Biochemist: The target is an HPr domain-containing protein from Eubacteriales: MSEFFVSLSSIEDVRQFVNAATCCPCEVDVLSGRYVIDAKSIMGLFSLDLSHPVKVEVHGSDADRSAFEQSVAAFEVKQTQ

The starting binder is an antibody Fv, numbered sequentially along each chain: VH: QVQLQESGAEVMKPGASVKISCKATGYAFLALLAEWMKQRPGGGLEYIGEIFLFLGITYYNEKFKGKATFTADTSSNTAYMQLSSLTSEDSAVYYCARTNIFGTYWGQGTTLTVSS VL: DIELTQSPATLSVTPGDSVSLSCRASQSVDDYLHWYQQKSHEPPRLLIKYATTLVSGIPSRFSGSGSGTDFTLSINSVETEDFGMYFCGQSDSNPMTFGGGTKLEIK

This is the structural model for those sequences.
């Protein structure tokens, strides 16, 4: 529940995702293997290989987590292997 | 398409220092992560570490702390690795890899030979 | 450090044979496992990223499978250009580590 996966396949996808994250009252992390990046940092996300889905961790209330997940639902994908 | 150019081969004496460059051009939009690897003849690859060019954040494999130093010039999209106090154990091919949101791209390698 | 153990060390085959190369990690790396080909005097060439994703421009006879600790690179109908070294690398944990390699050679 506190984590899900997204696919961000274009510069515009990243911009939209960061905008949504900036509106989230919680801290939101994007994880790509060994890297943990602040979802509100567009330059941080641009430094990641996004050709593979990344994990999103929302650090807040269940309501805040749900609202954020819904706001980025267009990018959400099934957990990868 | 990202194009990478590493600096040319180097022959150095023990005790010297060398600085290897890795320039990204072409479709190099935000190739903002540089990673460095070492490969000795007949051997496997070793990860030296990485630098986030724009953020300035670095990671060094413990085996290479004090040996390798990463810097960057963001205006030319160039990453640098300096190797200090060279010994024959530093003779190897050094690869850089650069990452943008579309993937990771490897350079052609820089051969370093350290001999007396 | 996560150890990657590749087997076999050498695999001798005739062109047209199908082969599987193994990479085993000392702890789970999820799907952050990548396969590289390296021919003499060339940089490594990425074949498969994230365990199963074929890199653009790589022939479809290459495929990857596995997750966690056990990974396989498969080559369906080996061609003469495929002979060389193959190694796996993991990007799940720092430091990144690489396997010792499997040499694919002509029988």
């Amino acid at each position: 529940m506190s984590e899900f996966f997204v696919s961000l396949s274009s510069i515009e996808d990243v911009r939209q995702f960061v905008n949504a994250a900036t509106c989230c009252p919680c801290e939101v992390d994007v994880l790509s293997g060994r890297y943990v990046i602040d979802a509100k940092s567009i330059m941080g996300l641009f430094s990641l290989d996004l050709s593979h889905p990344v994990k999103v961790e929302v650090h807040g209330s269940d309501a805040d987590r749900s609202a954020f997940e819904q706001s980025v639902a267009a990018f959400e994908v099934k957990q990868t292997q | 398409q990202v194009q990478l150019q590493e600096s040319g081969a180097e022959v150095m004496k023990p005790g010297a220092s060398v600085k290897i460059s890795c320039k990204a051009t072409g479709y190099a939009f935000l190739a903002l992560l540089a990673e460095w690897m070492k490969q000795r003849p007949g051997g496997g690859l070793e990860y030296i570490g990485e630098i986030f060019l724009f953020l300035g954040i670095t990671y060094y494999n413990e085996k290479f702390k004090g040996k390798a130093t990463f810097t960057a010039d963001t205006s030319s999209n160039t990453a640098y690795m300096q190797l200090s106090s060279l010994t024959s154990e530093d003779s190897a091919v050094y690869y850089c890899a650069r990452t943008n949101i579309f993937g990771t791209y490897w350079g052609q390698g820089t051969t370093l030979t350290v001999s007396s | 450090d996560i150890e990657l153990t590749q087997s076999p060390a050498t695999l001798s085959v005739t062109p047209g044979d199908s082969v599987s190369l193994s990479c085993r990690a000392s702890q789970s790396v999820d799907d952050y496992l990548h396969w590289y080909q390296q021919k003499s005097h060339e940089p490594p060439r990425l074949l498969i990223k994230y365990a199963t994703t074929l890199v653009s421009g790589i022939p479809s006879r290459f495929s990857g499978s596995g997750s966690g600790t056990d990974f396989t690179l498969s080559i369906n109908s080996v061609e003469t250009e495929d002979f060389g070294m193959y190694f796996c690398g993991q990007s799940d944990s720092n430091p990144m580590t690489f396997g010792g390699g499997t040499k694919l050679e002509i029988k």

Where do they meet?

Structural biologist: These structures and binding outcomes are all predictions, with no experimental measurements behind them. Target R34 is surrounded by both antibody chains and forms salt bridges with heavy E35 and E50. Hydrophobic heavy-chain residues cover target Y35 and a helical patch including I11, M43 and F46. The light chain meets target loop residues G33, D49, S51 and H52.

Biochemist: What does heavy F54W do in CDR-H2?

Structural biologist: Predicted binding is essentially unchanged. Either ring rests against target M43, and the larger one finds no new partner. The parent sequence keeps phenylalanine.

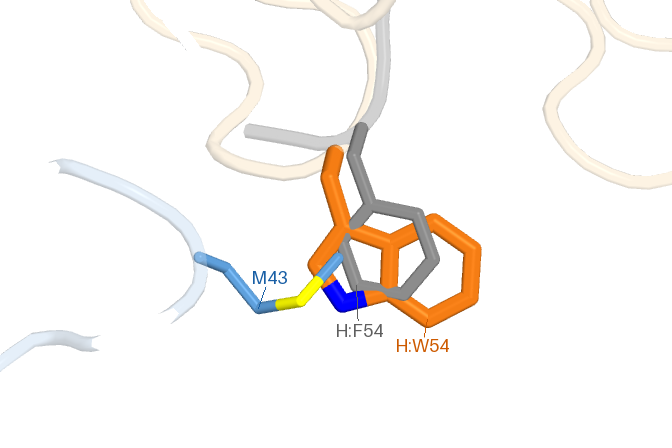
Heavy F54W beside target M43, with the old side chain gray, the new one orange and target residues blue. In every panel, a dashed line is a polar contact in that particular model; only those that persist from model to model count as bonds in the text.

Biochemist: And heavy F52L/light Y50S?

Structural biologist: Predicted binding is greatly reduced. In the parent sequence, heavy F52 lies against target Y35 and S47, while light Y50 contacts target H52 and hydrogen-bonds to D49. Losing both rings may remove too much packing, but the variant cannot be placed reliably, so its contacts are unknown.

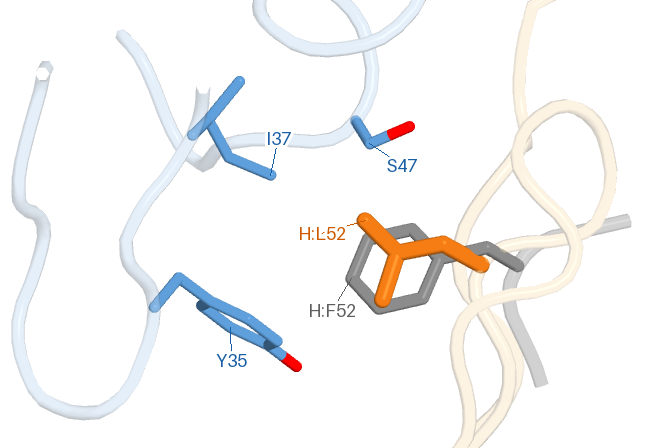
Heavy F52L with target Y35, I37 and S47.

Biochemist: What about heavy T104M/light M96Y?

Structural biologist: This pair sharply reduces predicted binding. Heavy T104 in CDR-H3 only grazes target D49, whereas light M96 in CDR-L3 presses against target R34. The larger replacements might crowd the interface, though there is no dependable structure, and neither swap can be singled out.

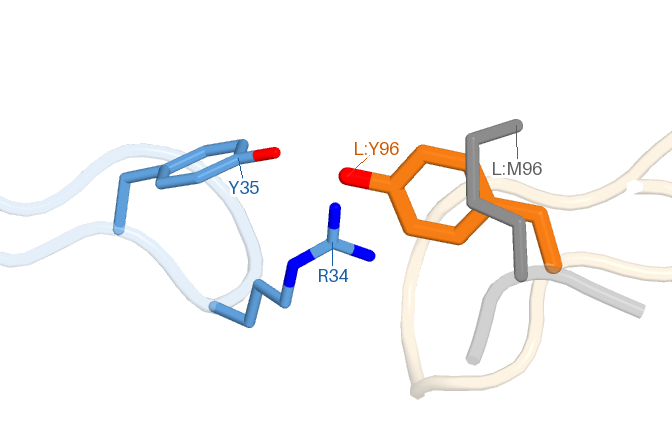
Light M96Y with target R34 and Y35.

Biochemist: How does heavy F102R fare in CDR-H3?

Structural biologist: Predicted binding is reduced. Phenylalanine brushes target S9, D49 and S51, while arginine brushes only D49 and forms no salt bridge. Heavy L32 gains contact with target M43, apparently without compensating.

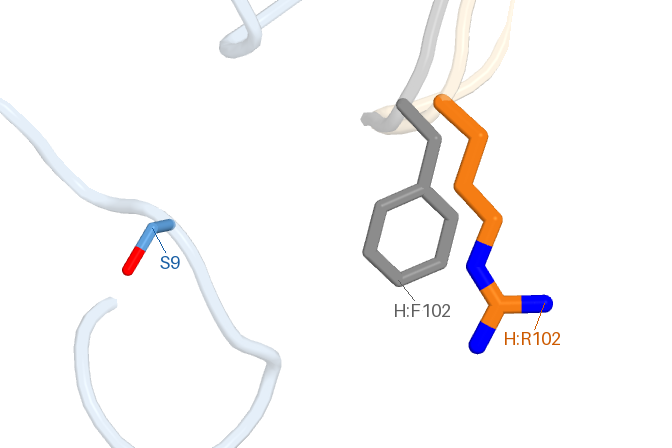
Heavy F102R with target S9.

Biochemist: And heavy F52M/light Y32P?

Structural biologist: Together they reduce predicted binding. Methionine keeps the contacts with target Y35 and S47 and adds I37. Proline in CDR-L1 gives up tyrosine's packing against target S32, G33 and H52 and its hydrogen bond to the G33 backbone. Light S91 also loses a hydrogen bond to target R34. The light-chain losses look the likelier cause, but the swaps are not separated.

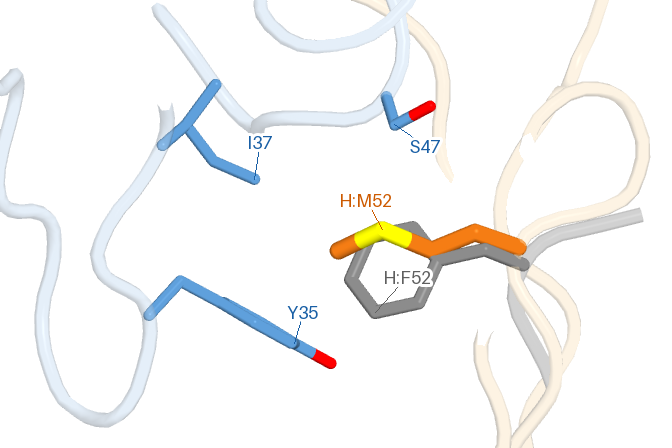
Heavy F52M with target Y35, I37 and S47.

Biochemist: What happens with light D31Q in CDR-L1?

Structural biologist: Predicted binding stays about level. Aspartate's hydrogen bond to target H52 disappears, and glutamine merely skims target Q81. Light Y50 picks up a bond to that histidine, perhaps offsetting the loss. The parent sequence is still the starting one.

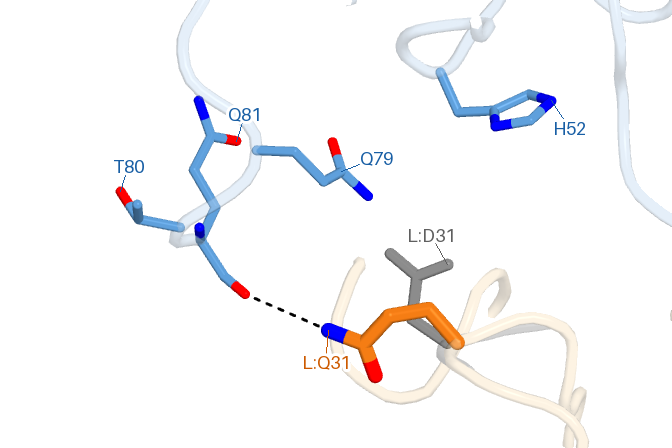
Light D31Q with target H52, Q79, T80 and Q81.

Biochemist: And light D92N in CDR-L3?

Structural biologist: Predicted binding is improved, and this becomes the parent sequence. Both residues make the same backbone-to-backbone hydrogen bond with target R34, so the contacts do not explain the gain. A neutral amide may be cheaper to shield from water than a carboxylate.

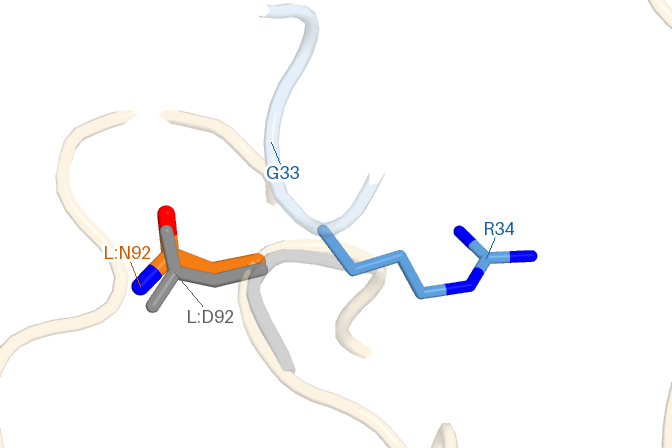
Light D92N with target G33 and R34.

Biochemist: What does heavy G103R do in CDR-H3?

Structural biologist: It reduces predicted binding. Like glycine, arginine hardly reaches target D49, and heavy I101 loses its backbone hydrogen bond with target S51. Glycine may permit a loop shape that a large side chain disturbs.

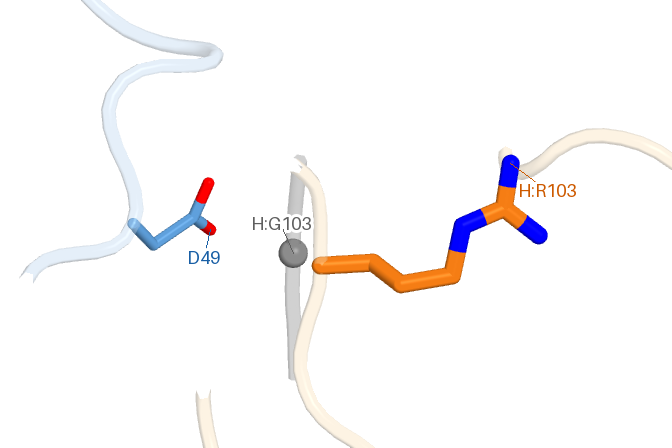
Heavy G103R with target D49.

Biochemist: How about light S93W in CDR-L3?

Structural biologist: It improves predicted binding and joins light D92N in the parent sequence. Serine and tryptophan both make only glancing contact with target R34. Elsewhere, heavy L30 now meets target I11, which could reflect a small shift in fit, but no local contact accounts for the result.

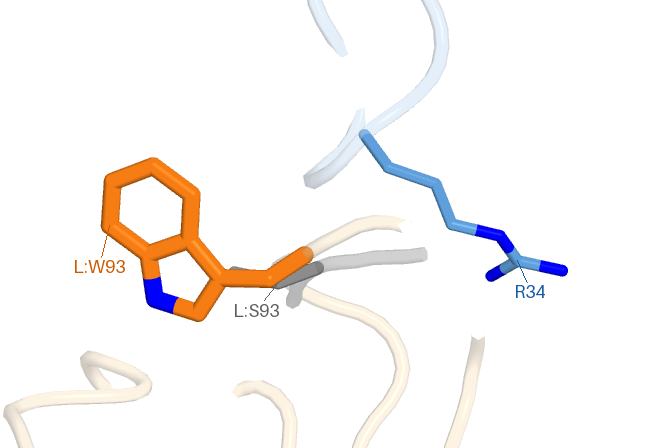
Light S93W with target R34.

Biochemist: And light Y50S alone, in CDR-L2?

Structural biologist: Predicted binding is greatly reduced. Serine still touches target H52 but loses both the packing and the hydrogen bond with target D49. A new salt bridge from light K49 to that aspartate does not rescue it. Tyrosine's reach and ring seem important, and their loss could explain much of the earlier paired result.

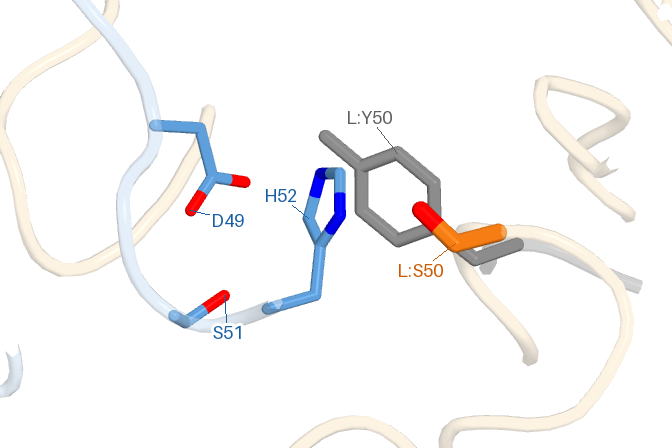
Light Y50S with target D49, S51 and H52.

Biochemist: What about heavy E50M/G103H?

Structural biologist: The variant shows a large reduction in predicted binding. Methionine in CDR-H2 stays against target Y35 but cannot keep glutamate's salt bridge with R34, and histidine has no consistent target contact. Heavy Y47 loses its hydrogen bond to target R34, and heavy L30 and I101 lose contact with target I11 and S10 respectively, although heavy F102 gains target S9. Either a weakened polar network or a disturbed CDR-H3 could be responsible.

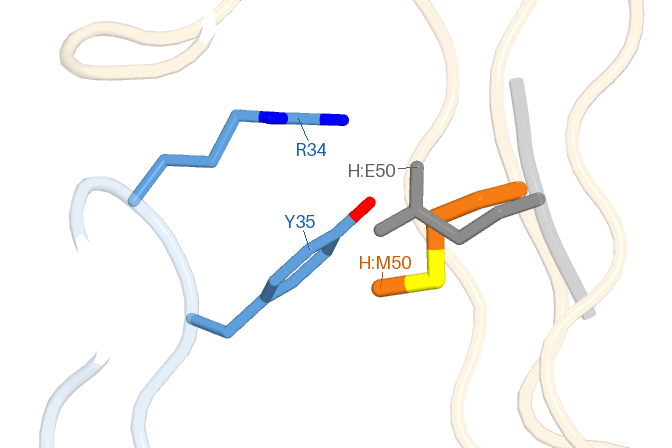
Heavy E50M with target R34 and Y35.

Biochemist: And heavy I101L in CDR-H3?

Structural biologist: Predicted binding is reduced. Leucine keeps target I11, F46 and L50 but loses S10, and its backbone hydrogen bonds shift from target L50 and S51 to F46, L48 and L50. Heavy L30 also leaves target I11. Isoleucine's branching near the backbone may seat the loop better.

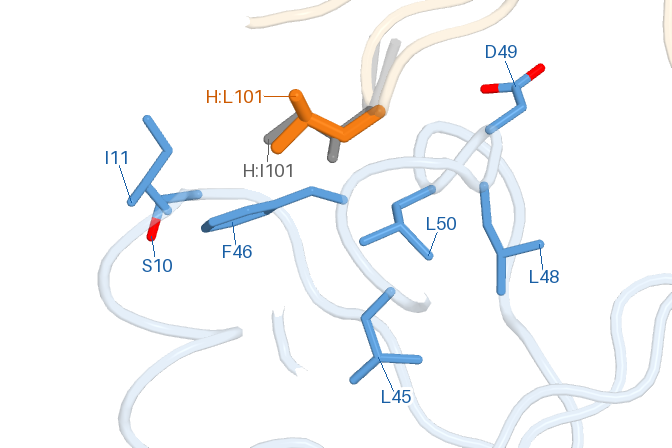
Heavy I101L with target S10, I11, F46, L48 and L50.

Biochemist: How does heavy A31V/E50D fare?

Structural biologist: Predicted binding is improved, and both swaps enter the parent sequence. Heavy position 31, in CDR-H1, has no stable target contact either way. The shorter aspartate trades the salt bridge with target R34 for a hydrogen bond to Y35, still packing against that ring. Heavy Y47 also bonds to target Y35, and heavy F29 settles onto target I11 and F46 as heavy L30 leaves I11. That salt bridge therefore seems dispensable, though neither swap can take sole credit.

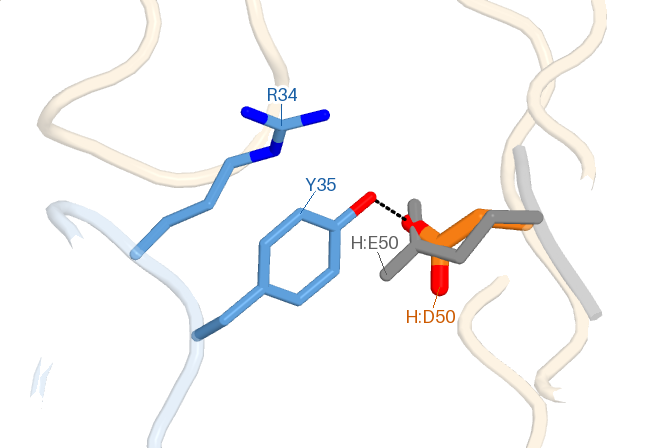
Heavy E50D with target R34 and Y35.

Biochemist: What does light Y32F do?

Structural biologist: The swap reduces predicted binding. The ring still covers target S32, G33 and H52, but the hydrogen bond to the G33 backbone goes, as does the backbone bond between heavy I101 and target S51. The hydroxyl appears to matter alongside the ring.

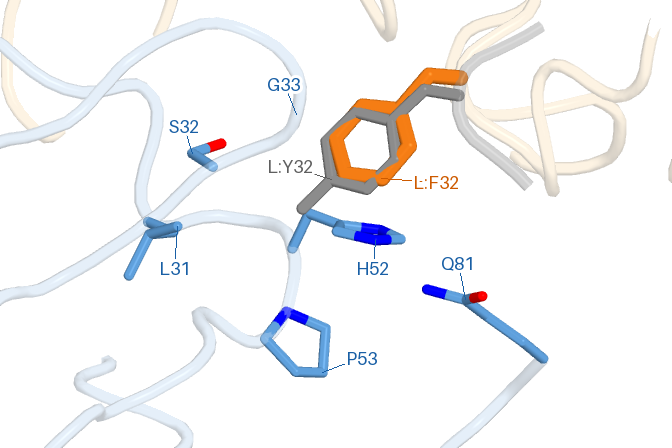
Light Y32F with target S32, G33 and H52.

Biochemist: And heavy F52H?

Structural biologist: Predicted binding is reduced. Histidine hydrogen-bonds to the backbone of target M43 but gives up phenylalanine's packing against target Y35, I37 and S47. Heavy L32 loses target F46, and heavy I101 exchanges a backbone bond with target S51 for one with F46. The polar contact seems a poor replacement for hydrophobic coverage.

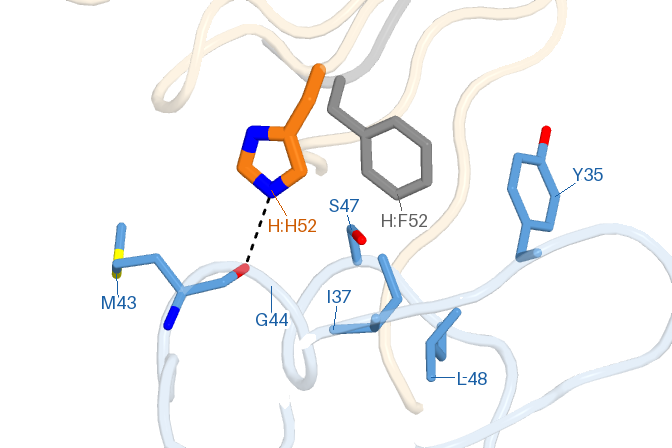
Heavy F52H with target Y35, I37, M43 and S47.

Biochemist: Which design is best overall?

Structural biologist: The one carrying heavy A31V/E50D and light D92N/S93W. Its predicted binding is greatly improved over the start, and its interface is modelled with confidence.

Its sequence is: VH: QVQLQESGAEVMKPGASVKISCKATGYAFLVLLAEWMKQRPGGGLEYIGDIFLFLGITYYNEKFKGKATFTADTSSNTAYMQLSSLTSEDSAVYYCARTNIFGTYWGQGTTLTVSS VL: DIELTQSPATLSVTPGDSVSLSCRASQSVDDYLHWYQQKSHEPPRLLIKYATTLVSGIPSRFSGSGSGTDFTLSINSVETEDFGMYFCGQSNWNPMTFGGGTKLEIK

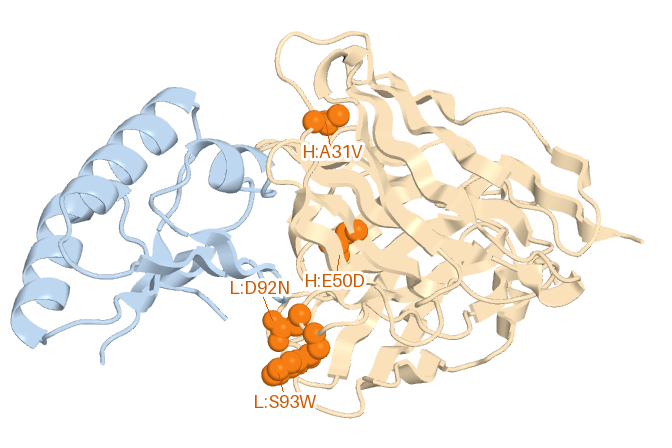
The final complex, with the target pale blue, the binder pale orange and side chains that differ from the start as orange spheres.

Biochemist: So what does this target want from a binder?

Structural biologist: The predictions favor tyrosines at light 32 and 50, combining packing with hydrogen bonds to target G33 and D49. They favor phenylalanine at heavy 52 against target Y35, isoleucine at heavy 101 against target I11, F46 and L50, and keeping heavy F102 and G103.

Target R34 and Y35 sit best in a polar network that includes heavy E35, Y47 and D50, the last assessed only alongside heavy V31. Light N92 and W93 are also preferred, for reasons the contacts leave open.

The predictions argue against stripping rings or hydroxyls from those light-chain tyrosines, making heavy 52 polar, or placing arginine at heavy 102 or 103 simply because target D49 is nearby.